Side-chain substitutions in a minibinder against a Streptomyces carrier domain-containing protein

The starting design is an 87-residue minibinder whose second and third helices lie against a largely helical surface of its target, a carrier domain-containing protein from Streptomyces. All structures and binding outcomes here are computed, with none measured experimentally.

Target sequence, possibly one domain of the protein: MIDADRVLFDGVTGAIRKAKQMNGDPGDYEITPASRLDADLAMDSLDHVAMLVAIEEEFGVIASDEDFALGSVTTVADVMDVVRRLTDVPRH

Starting design: PPSPEEEAELRRLLEEFVAFLEKAMKEAEARKAAAEDELEAERLEFFIASLRFIRRRAERLKEKGDVEKFRAFVEEQRGAIEKFLAQ

The two are predicted to dock like this:
């Protein structure tokens, strides 16, 4: 049985690690669904953007302000929830 | 909805920010052309992609008509971009 949350978790954490690597802040961060992007993973605003760019590339989606930018995305689990919505939405 | 004065301020803020982003892109392109290793060039390519994403988000946020939220967004992004380029 494929665990969809595990697939999402692996994709989102990969995007976070790529974002930090590209912005010159590589490291071996422990990441869990409860990890807070700012407080636990030390992500600044450019890291957040880089994560979203990587998510768009990984999942083939378009990130909008309503989906990510309105102050309600604070944990890795929150990011996973948004990505789940974007990948479940029919094109038409 | 924003007043005519607020709409004019949003337009001015976006125009100034777009000009800032264009300067940042030109700087990043110049550094990429001069880069001696592939990792630095890849980082600069990813930074340029991030600037395009930020421009797209700024244009959408300007459409929402909240001057204070837009100004806060621009200031935060400007700071992070300047920090990256200072390296």
């Amino acid at each position: 049985m494929i665990d969809a949350d595990r697939v999402l978790f692996d994709g989102v954490t990969g995007a976070i690690r790529k974002a930090k690597q590209m912005n010159g802040d590589p490291g071996d961060y422990e990441i869990t669904p409860a990890s807070r992007l700012d407080a636990d993973l030390a992500m600044d605003s450019l890291d957040h953007v880089a994560m979203l760019v990587a998510i768009e590339e990984e999942f083939g989606v378009i990130a909008s302000d309503e989906d990510f930018a309105l102050g309600s995305v604070t944990t890795v689990a929150d990011v996973m929830d948004v990505v789940r919505r974007l990948t479940d939405v029919p094109r038409h | 909805p924003p007043s005519p004065e607020e709409e004019a301020e949003l337009r001015r803020l976006l125009e100034e920010f777009v000009a800032f982003l264009e300067k940042a892109m030109k700087e990043a392109e110049a550094r990429k052309a001069a880069a001696e290793d592939e990792l630095e060039a890849e980082r600069l390519e990813f930074f340029i992609a991030s600037l395009r994403f930020i421009r797209r988000r700024a244009e959408r946020l300007k459409e929402k008509g909240d001057v204070e939220k837009f100004r806060a967004f621009v200031e935060e992004q400007r700071g992070a971009i300047e920090k990256f380029l200072a390296q």

The binder's Phe46, Phe47, Phe53, Ile54 and Phe84 cover a nonpolar target patch that includes Met22, Leu46, Val49, Ala50 and Val53. Alongside, its Arg56, Arg57, Arg60 and Lys64 form salt bridges with an acidic edge made of target Glu56, Asp65 and Glu66. All substitutions are in the binder, and each variant is built from, and compared with, the best design so far.

What happens on changing alanine 49 to arginine and serine 50 to isoleucine, two residues that only graze the nonpolar patch?

Prediction: Predicted binding is improved, and both substitutions are kept. Arg49 pairs with target Glu57, despite the nearby positive charge of target Lys18, while Ile50 rests on target Met22, Val49, Ala50 and Val53. Either the salt bridge or the added nonpolar contact could be responsible.

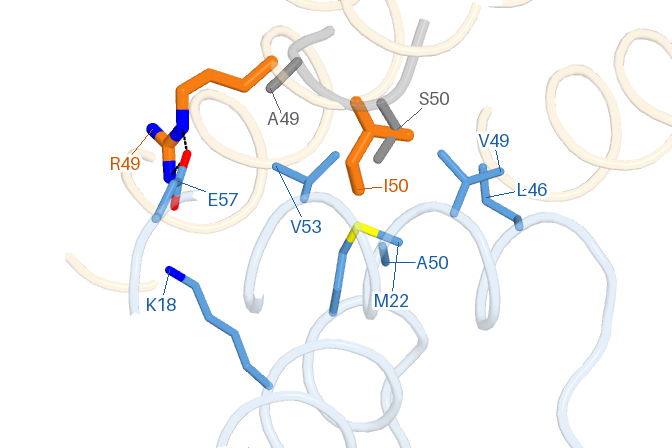
Alanine 49 to arginine and serine 50 to isoleucine near target Val53 and Glu57, with old side chains gray, new ones orange and target residues blue. These views use one predicted model apiece and draw its polar contacts as dashes; the text counts only contacts that most of the models share.

Binder Phe53 lies against target Val49, Leu52, Val53 and Glu56, and binder Arg56 pairs with that glutamate. What about phenylalanine 53 to isoleucine with arginine 56 to phenylalanine?

Prediction: This variant scores below the best design so far. Ile53 reaches only the two valines, and Phe56 finds no lasting partner. Thinner packing and the missing salt bridge may both contribute.

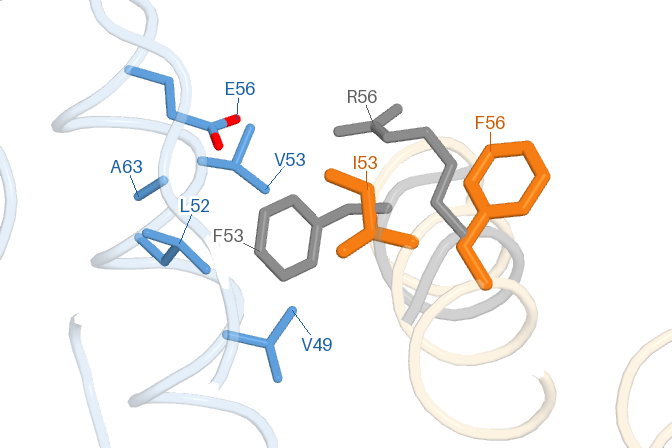
Phenylalanine 53 to isoleucine and arginine 56 to phenylalanine, near target Leu52 and Glu56.

What does alanine 72 to lysine do, at a third-helix position lacking any stable target contact?

Prediction: Predicted binding is essentially unchanged, and alanine stays. Lys72 does not engage the target either, which probably explains the result, although binder Glu76 loses its packing against target Ser45.

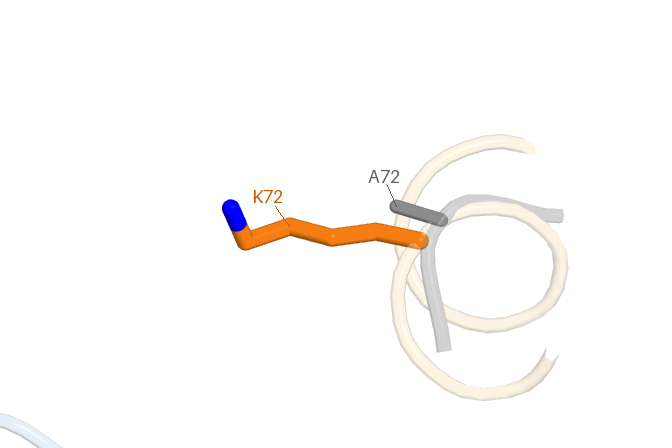
Alanine 72 to lysine, with no target residue close enough to draw.

Binder Phe46 sits among target Lys18, Met22, Ala50 and Val53, while binder Phe84 meets target Met22 and Leu46. How does phenylalanine 46 to leucine fare with phenylalanine 84 to lysine?

Prediction: The pair is strongly disfavored by the calculation. The binder can no longer be placed reliably, so its new contacts are unknown. Shrinking one nonpolar side chain and charging another plausibly undermines the interface.

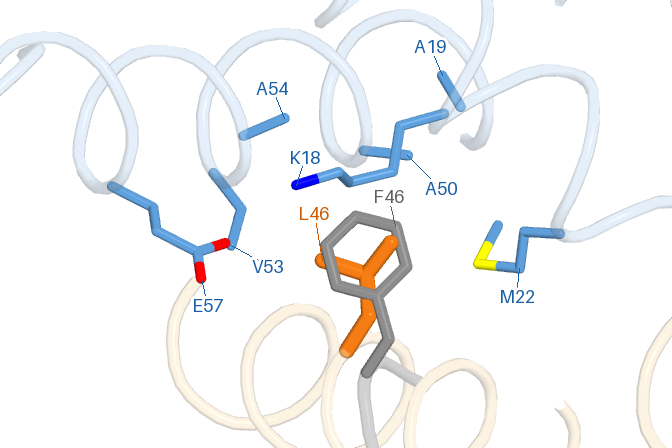
Phenylalanine 46 to leucine, beside target Met22, Ala50 and Val53.

What follows from arginine 49 to leucine, phenylalanine 53 to tyrosine and glutamine 87 to valine? The old residues respectively pair with target Glu57, pack around target Leu52 and brush target Asn23.

Prediction: Predicted binding is greatly reduced. Leu49 and Val87 make no persistent contact. Tyr53 keeps target Val49 and Val53 and hydrogen-bonds to the target's Ala63 backbone, but leaves its Leu52 and Glu56. Binder Arg56 also loses its salt bridge, and a new one between binder Arg60 and target Glu66 apparently cannot compensate.

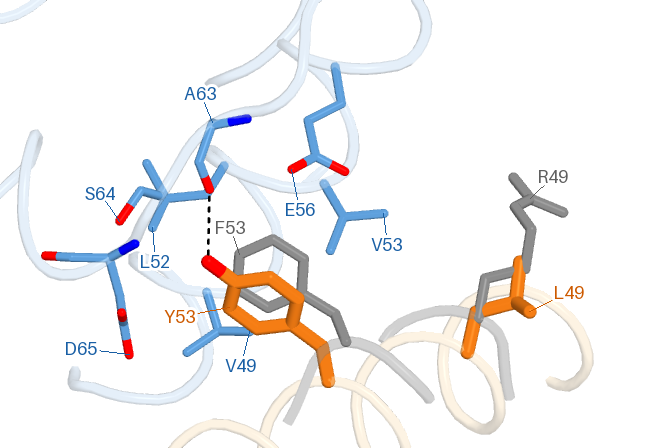
Phenylalanine 53 to tyrosine and arginine 49 to leucine, with target Val53, Glu56 and Ala63.

Binder Leu39 has no regular partner, Arg43 hydrogen-bonds to the backbone of target Met22, and binder Phe46 leans on that methionine. What if the changes are leucine 39 to glutamate, arginine 43 to glutamate and phenylalanine 46 to asparagine?

Prediction: The combination is computed to be highly unfavorable, and no dependable bound arrangement emerges. A small polar group replacing the ring is a likely cause, though the added negative charges may matter too.

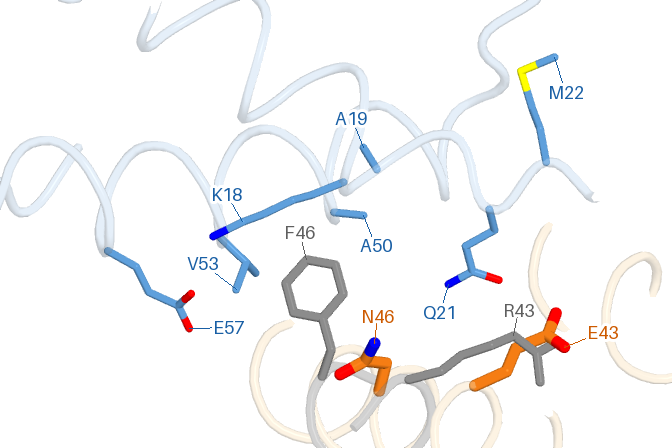
Phenylalanine 46 to asparagine and arginine 43 to glutamate, near target Lys18 and Met22.

How about phenylalanine 47 to methionine, isoleucine 54 to proline and arginine 56 to tyrosine? On the target, the first touches Met22 and Leu46, the second Val49 and the third Glu56.

Prediction: The variant scores far below the best design so far, with its placement on the target uncertain. Proline may disrupt the main binding helix, and tyrosine cannot form a salt bridge, but their effects are not separated.

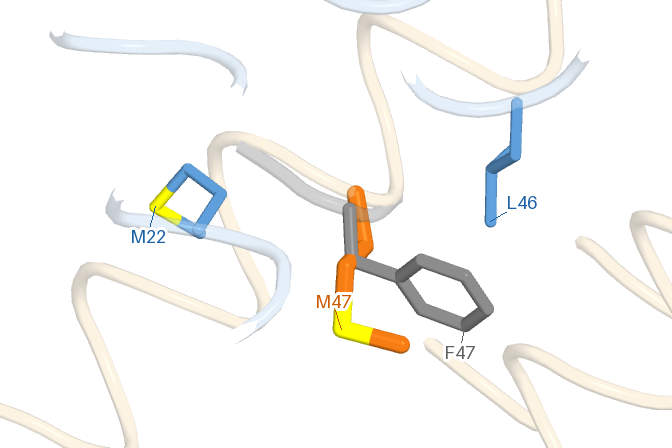
Phenylalanine 47 to methionine, beside target Met22 and Leu46.

What comes of phenylalanine 46 to methionine and phenylalanine 84 to tyrosine, where both original rings contact target Met22?

Prediction: These substitutions are predicted to diminish binding sharply. Tyr84 retains the old contacts, but Met46 touches target Ala50, Val53 and Ala54 without reaching Lys18 or Met22. Binder Arg43 loses its backbone hydrogen bond too, suggesting a loosened hold around target Met22.

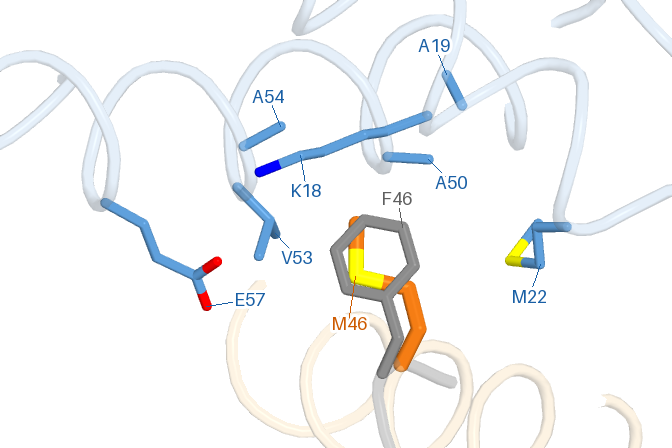
Phenylalanine 46 to methionine, among target Lys18, Met22 and Ala54.

And phenylalanine 46 to tryptophan, phenylalanine 84 to glutamate and glutamine 87 to methionine, replacing those same rings and a faint contact with target Asn23?

Prediction: Modelled binding is much reduced. Trp46 keeps the old partners and adds target Ala54, Glu84 retains only target Leu46, and Met87 has no stable contact. A charge against nonpolar surface may be costly, although tryptophan's bulk could also be at fault.

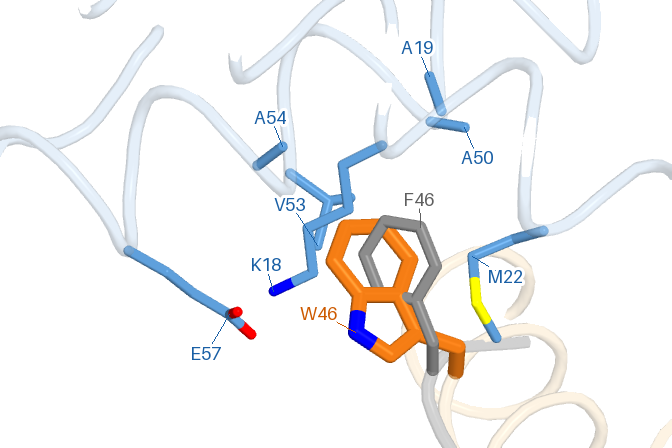
Phenylalanine 46 to tryptophan, among target Met22, Val53 and Ala54.

What does arginine 49 to glycine do alone, given that the arginine lies near target Lys18 and pairs with target Glu57?

Prediction: It is computed to be unfavorable. Gly49 offers the target no lasting contact. This suggests the arginine is useful despite the neighboring like charge, though glycine may also destabilize the helix.

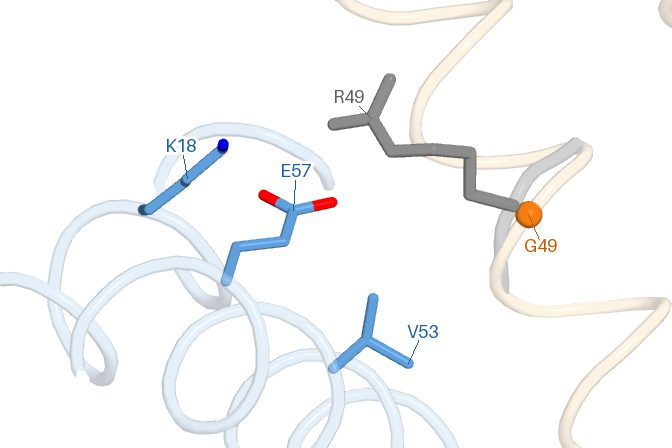
Arginine 49 to glycine, with target Lys18, Val53 and Glu57.

Binder Ile50 contacts target Met22, Val49, Ala50 and Val53. What is the effect of isoleucine 50 to valine?

Prediction: Valine is predicted to boost binding and is carried forward. It keeps all those partners except Met22. The contacts do not explain the gain, but perhaps the smaller side chain fits more easily.

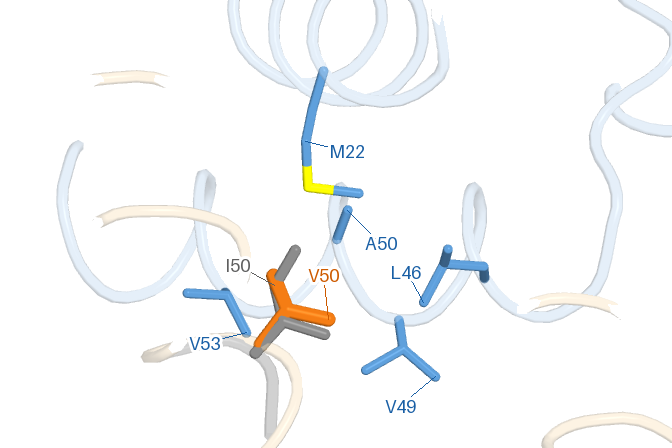
Isoleucine 50 to valine, facing target Met22, Val49, Ala50 and Val53.

What about phenylalanine 47 to asparagine with glutamate 76 to aspartate? The ring covers target Met22 and Leu46, and the glutamate makes a backbone hydrogen bond to target Ser45.

Prediction: The calculation disfavors this pair. Asn47 keeps only target Met22, while binder Asp76 and Gln77 hydrogen-bond to target Ser45. Binder Val50 and Ile81 gain packing, but Arg43 and Phe46 let go of target Met22, which may outweigh those gains.

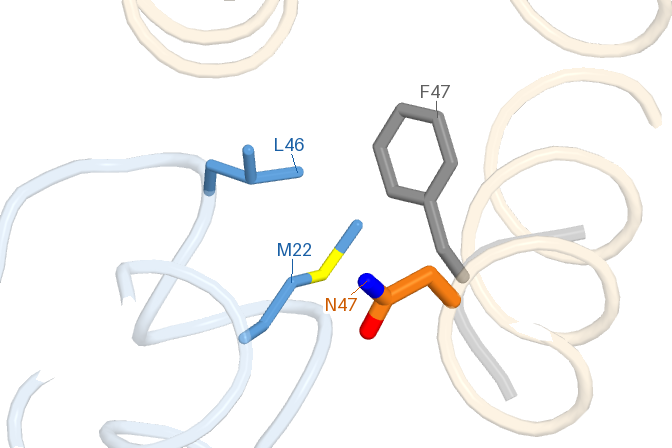
Phenylalanine 47 to asparagine, beside target Met22 and Leu46.

Binder Arg57 pairs with target Asp65, binder Gln77 skims target Ser45, Leu46 and Val49, and binder Ala80 rests on that leucine. How do arginine 57 to methionine, glutamine 77 to methionine and alanine 80 to serine fare?

Prediction: This variant scores above the best design so far and replaces it. Both methionines reach target Val49, and Met77 also meets target Ser45. Binder Ser80 and Glu76 hydrogen-bond to that serine, and binder Arg56 to the target's Ala63 backbone. Together these seem to outweigh the lost salt bridge and some lost packing by binder Phe47 and Val50.

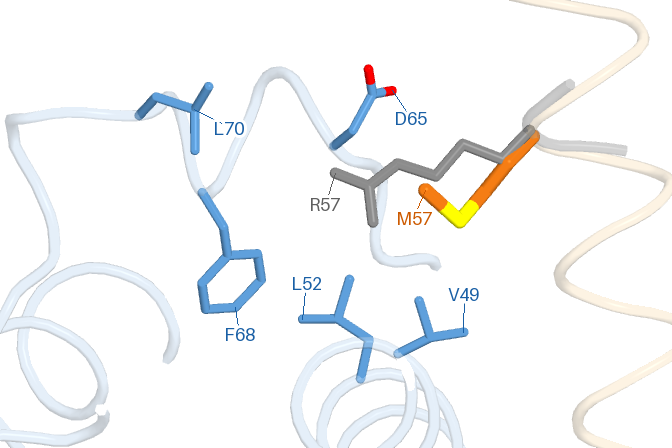
Arginine 57 to methionine, near target Val49, Leu52 and Asp65.

What happens with arginine 56 to lysine, where the arginine engages target Glu56 and the Ala63 backbone?

Prediction: The two designs score about level, so arginine remains. Lys56 holds neither partner, while binder Val50 regains target Val49. Those polar links may therefore be dispensable, at least when the positive charge is preserved.

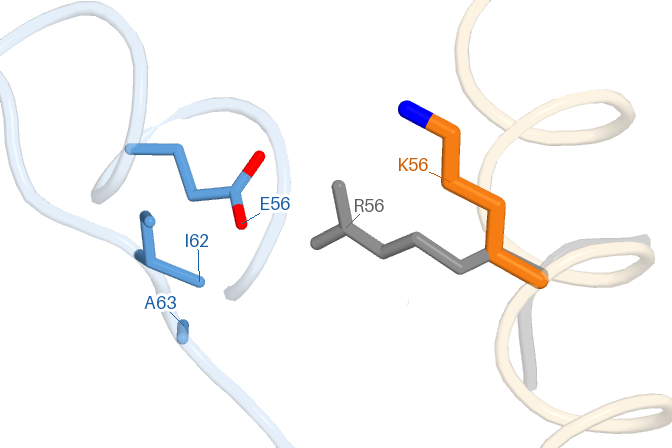
Arginine 56 to lysine, with target Glu56, Ile62 and Ala63.

Binder Glu76 touches and hydrogen-bonds to target Ser45. What does glutamate 76 to threonine change?

Prediction: Computed binding is about the same, and the substitution is not kept. Thr76 hardly reaches the serine, and binder Ser80 loses its bond to it as well, implying that these hydrogen bonds add little.

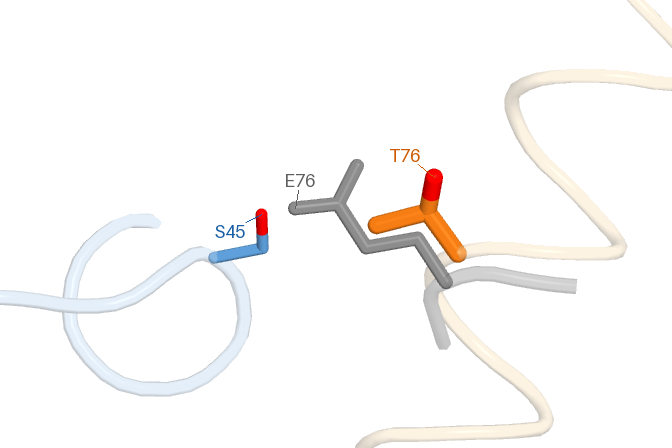
Glutamate 76 to threonine, beside target Ser45.

What of isoleucine 54 to valine, methionine 57 to isoleucine and serine 80 to alanine? The first two old residues lie on target Val49, and the third on target Ser45 and Leu46.

Prediction: Predicted binding is effectively unchanged, and the variant is set aside. Val54 and Ala80 only brush their partners, Ile57 moves to target Ser64, and binder Glu76 loses its hydrogen bond. A new salt bridge from binder Arg60 to target Asp65 may offset the losses.

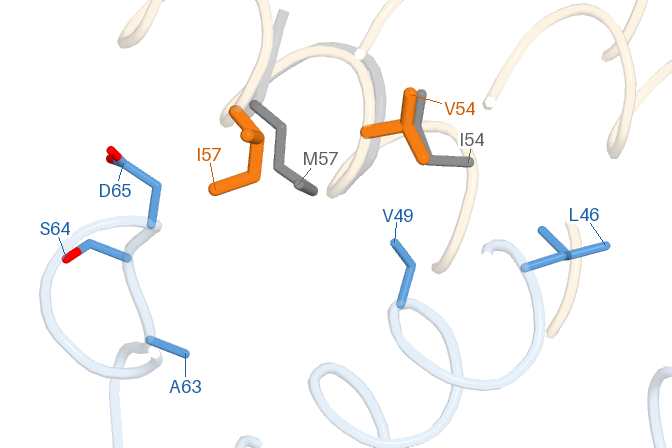
Methionine 57 to isoleucine and isoleucine 54 to valine, near target Val49, Ser64 and Asp65.

The best design overall differs from the start by Arg49, Val50, Met57, Met77 and Ser80. It scores far above the starting design, and its interface is predicted with confidence.

Final design: PPSPEEEAELRRLLEEFVAFLEKAMKEAEARKAAAEDELEAERLEFFIRVLRFIRRMAERLKEKGDVEKFRAFVEEMRGSIEKFLAQ

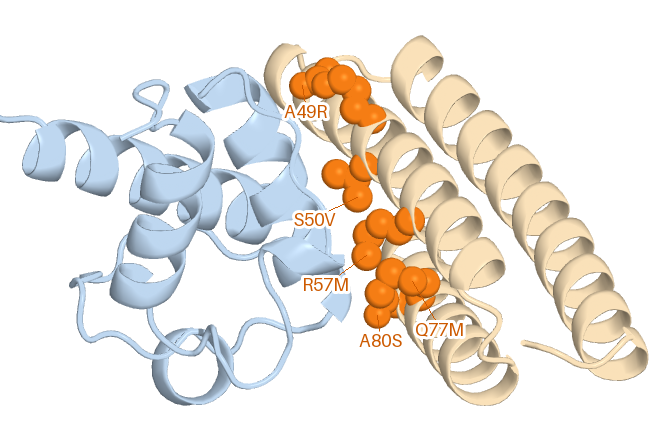
The final complex, with the target pale blue, the binder pale orange and side chains that differ from the start as orange spheres.

What does this target want from a binder?

The predictions favor a nonpolar face over target Met22, Leu46, Val49, Ala50 and Val53. On the binder, that means phenylalanines at 46, 47, 53 and 84 and a compact valine at 50, with Arg43 holding the target's Met22 backbone and Arg49 reaching target Glu57. Binder Met57, Met77 and Ser80 are favored as a group, while positions 56, 72 and 76 tolerate some change. The calculations argue against removing binder Arg49, putting proline or glycine in the second helix, or placing charge at 84. Every variant that replaces an interface phenylalanine is also disfavored, although each carries other substitutions, so no ring's individual contribution is established.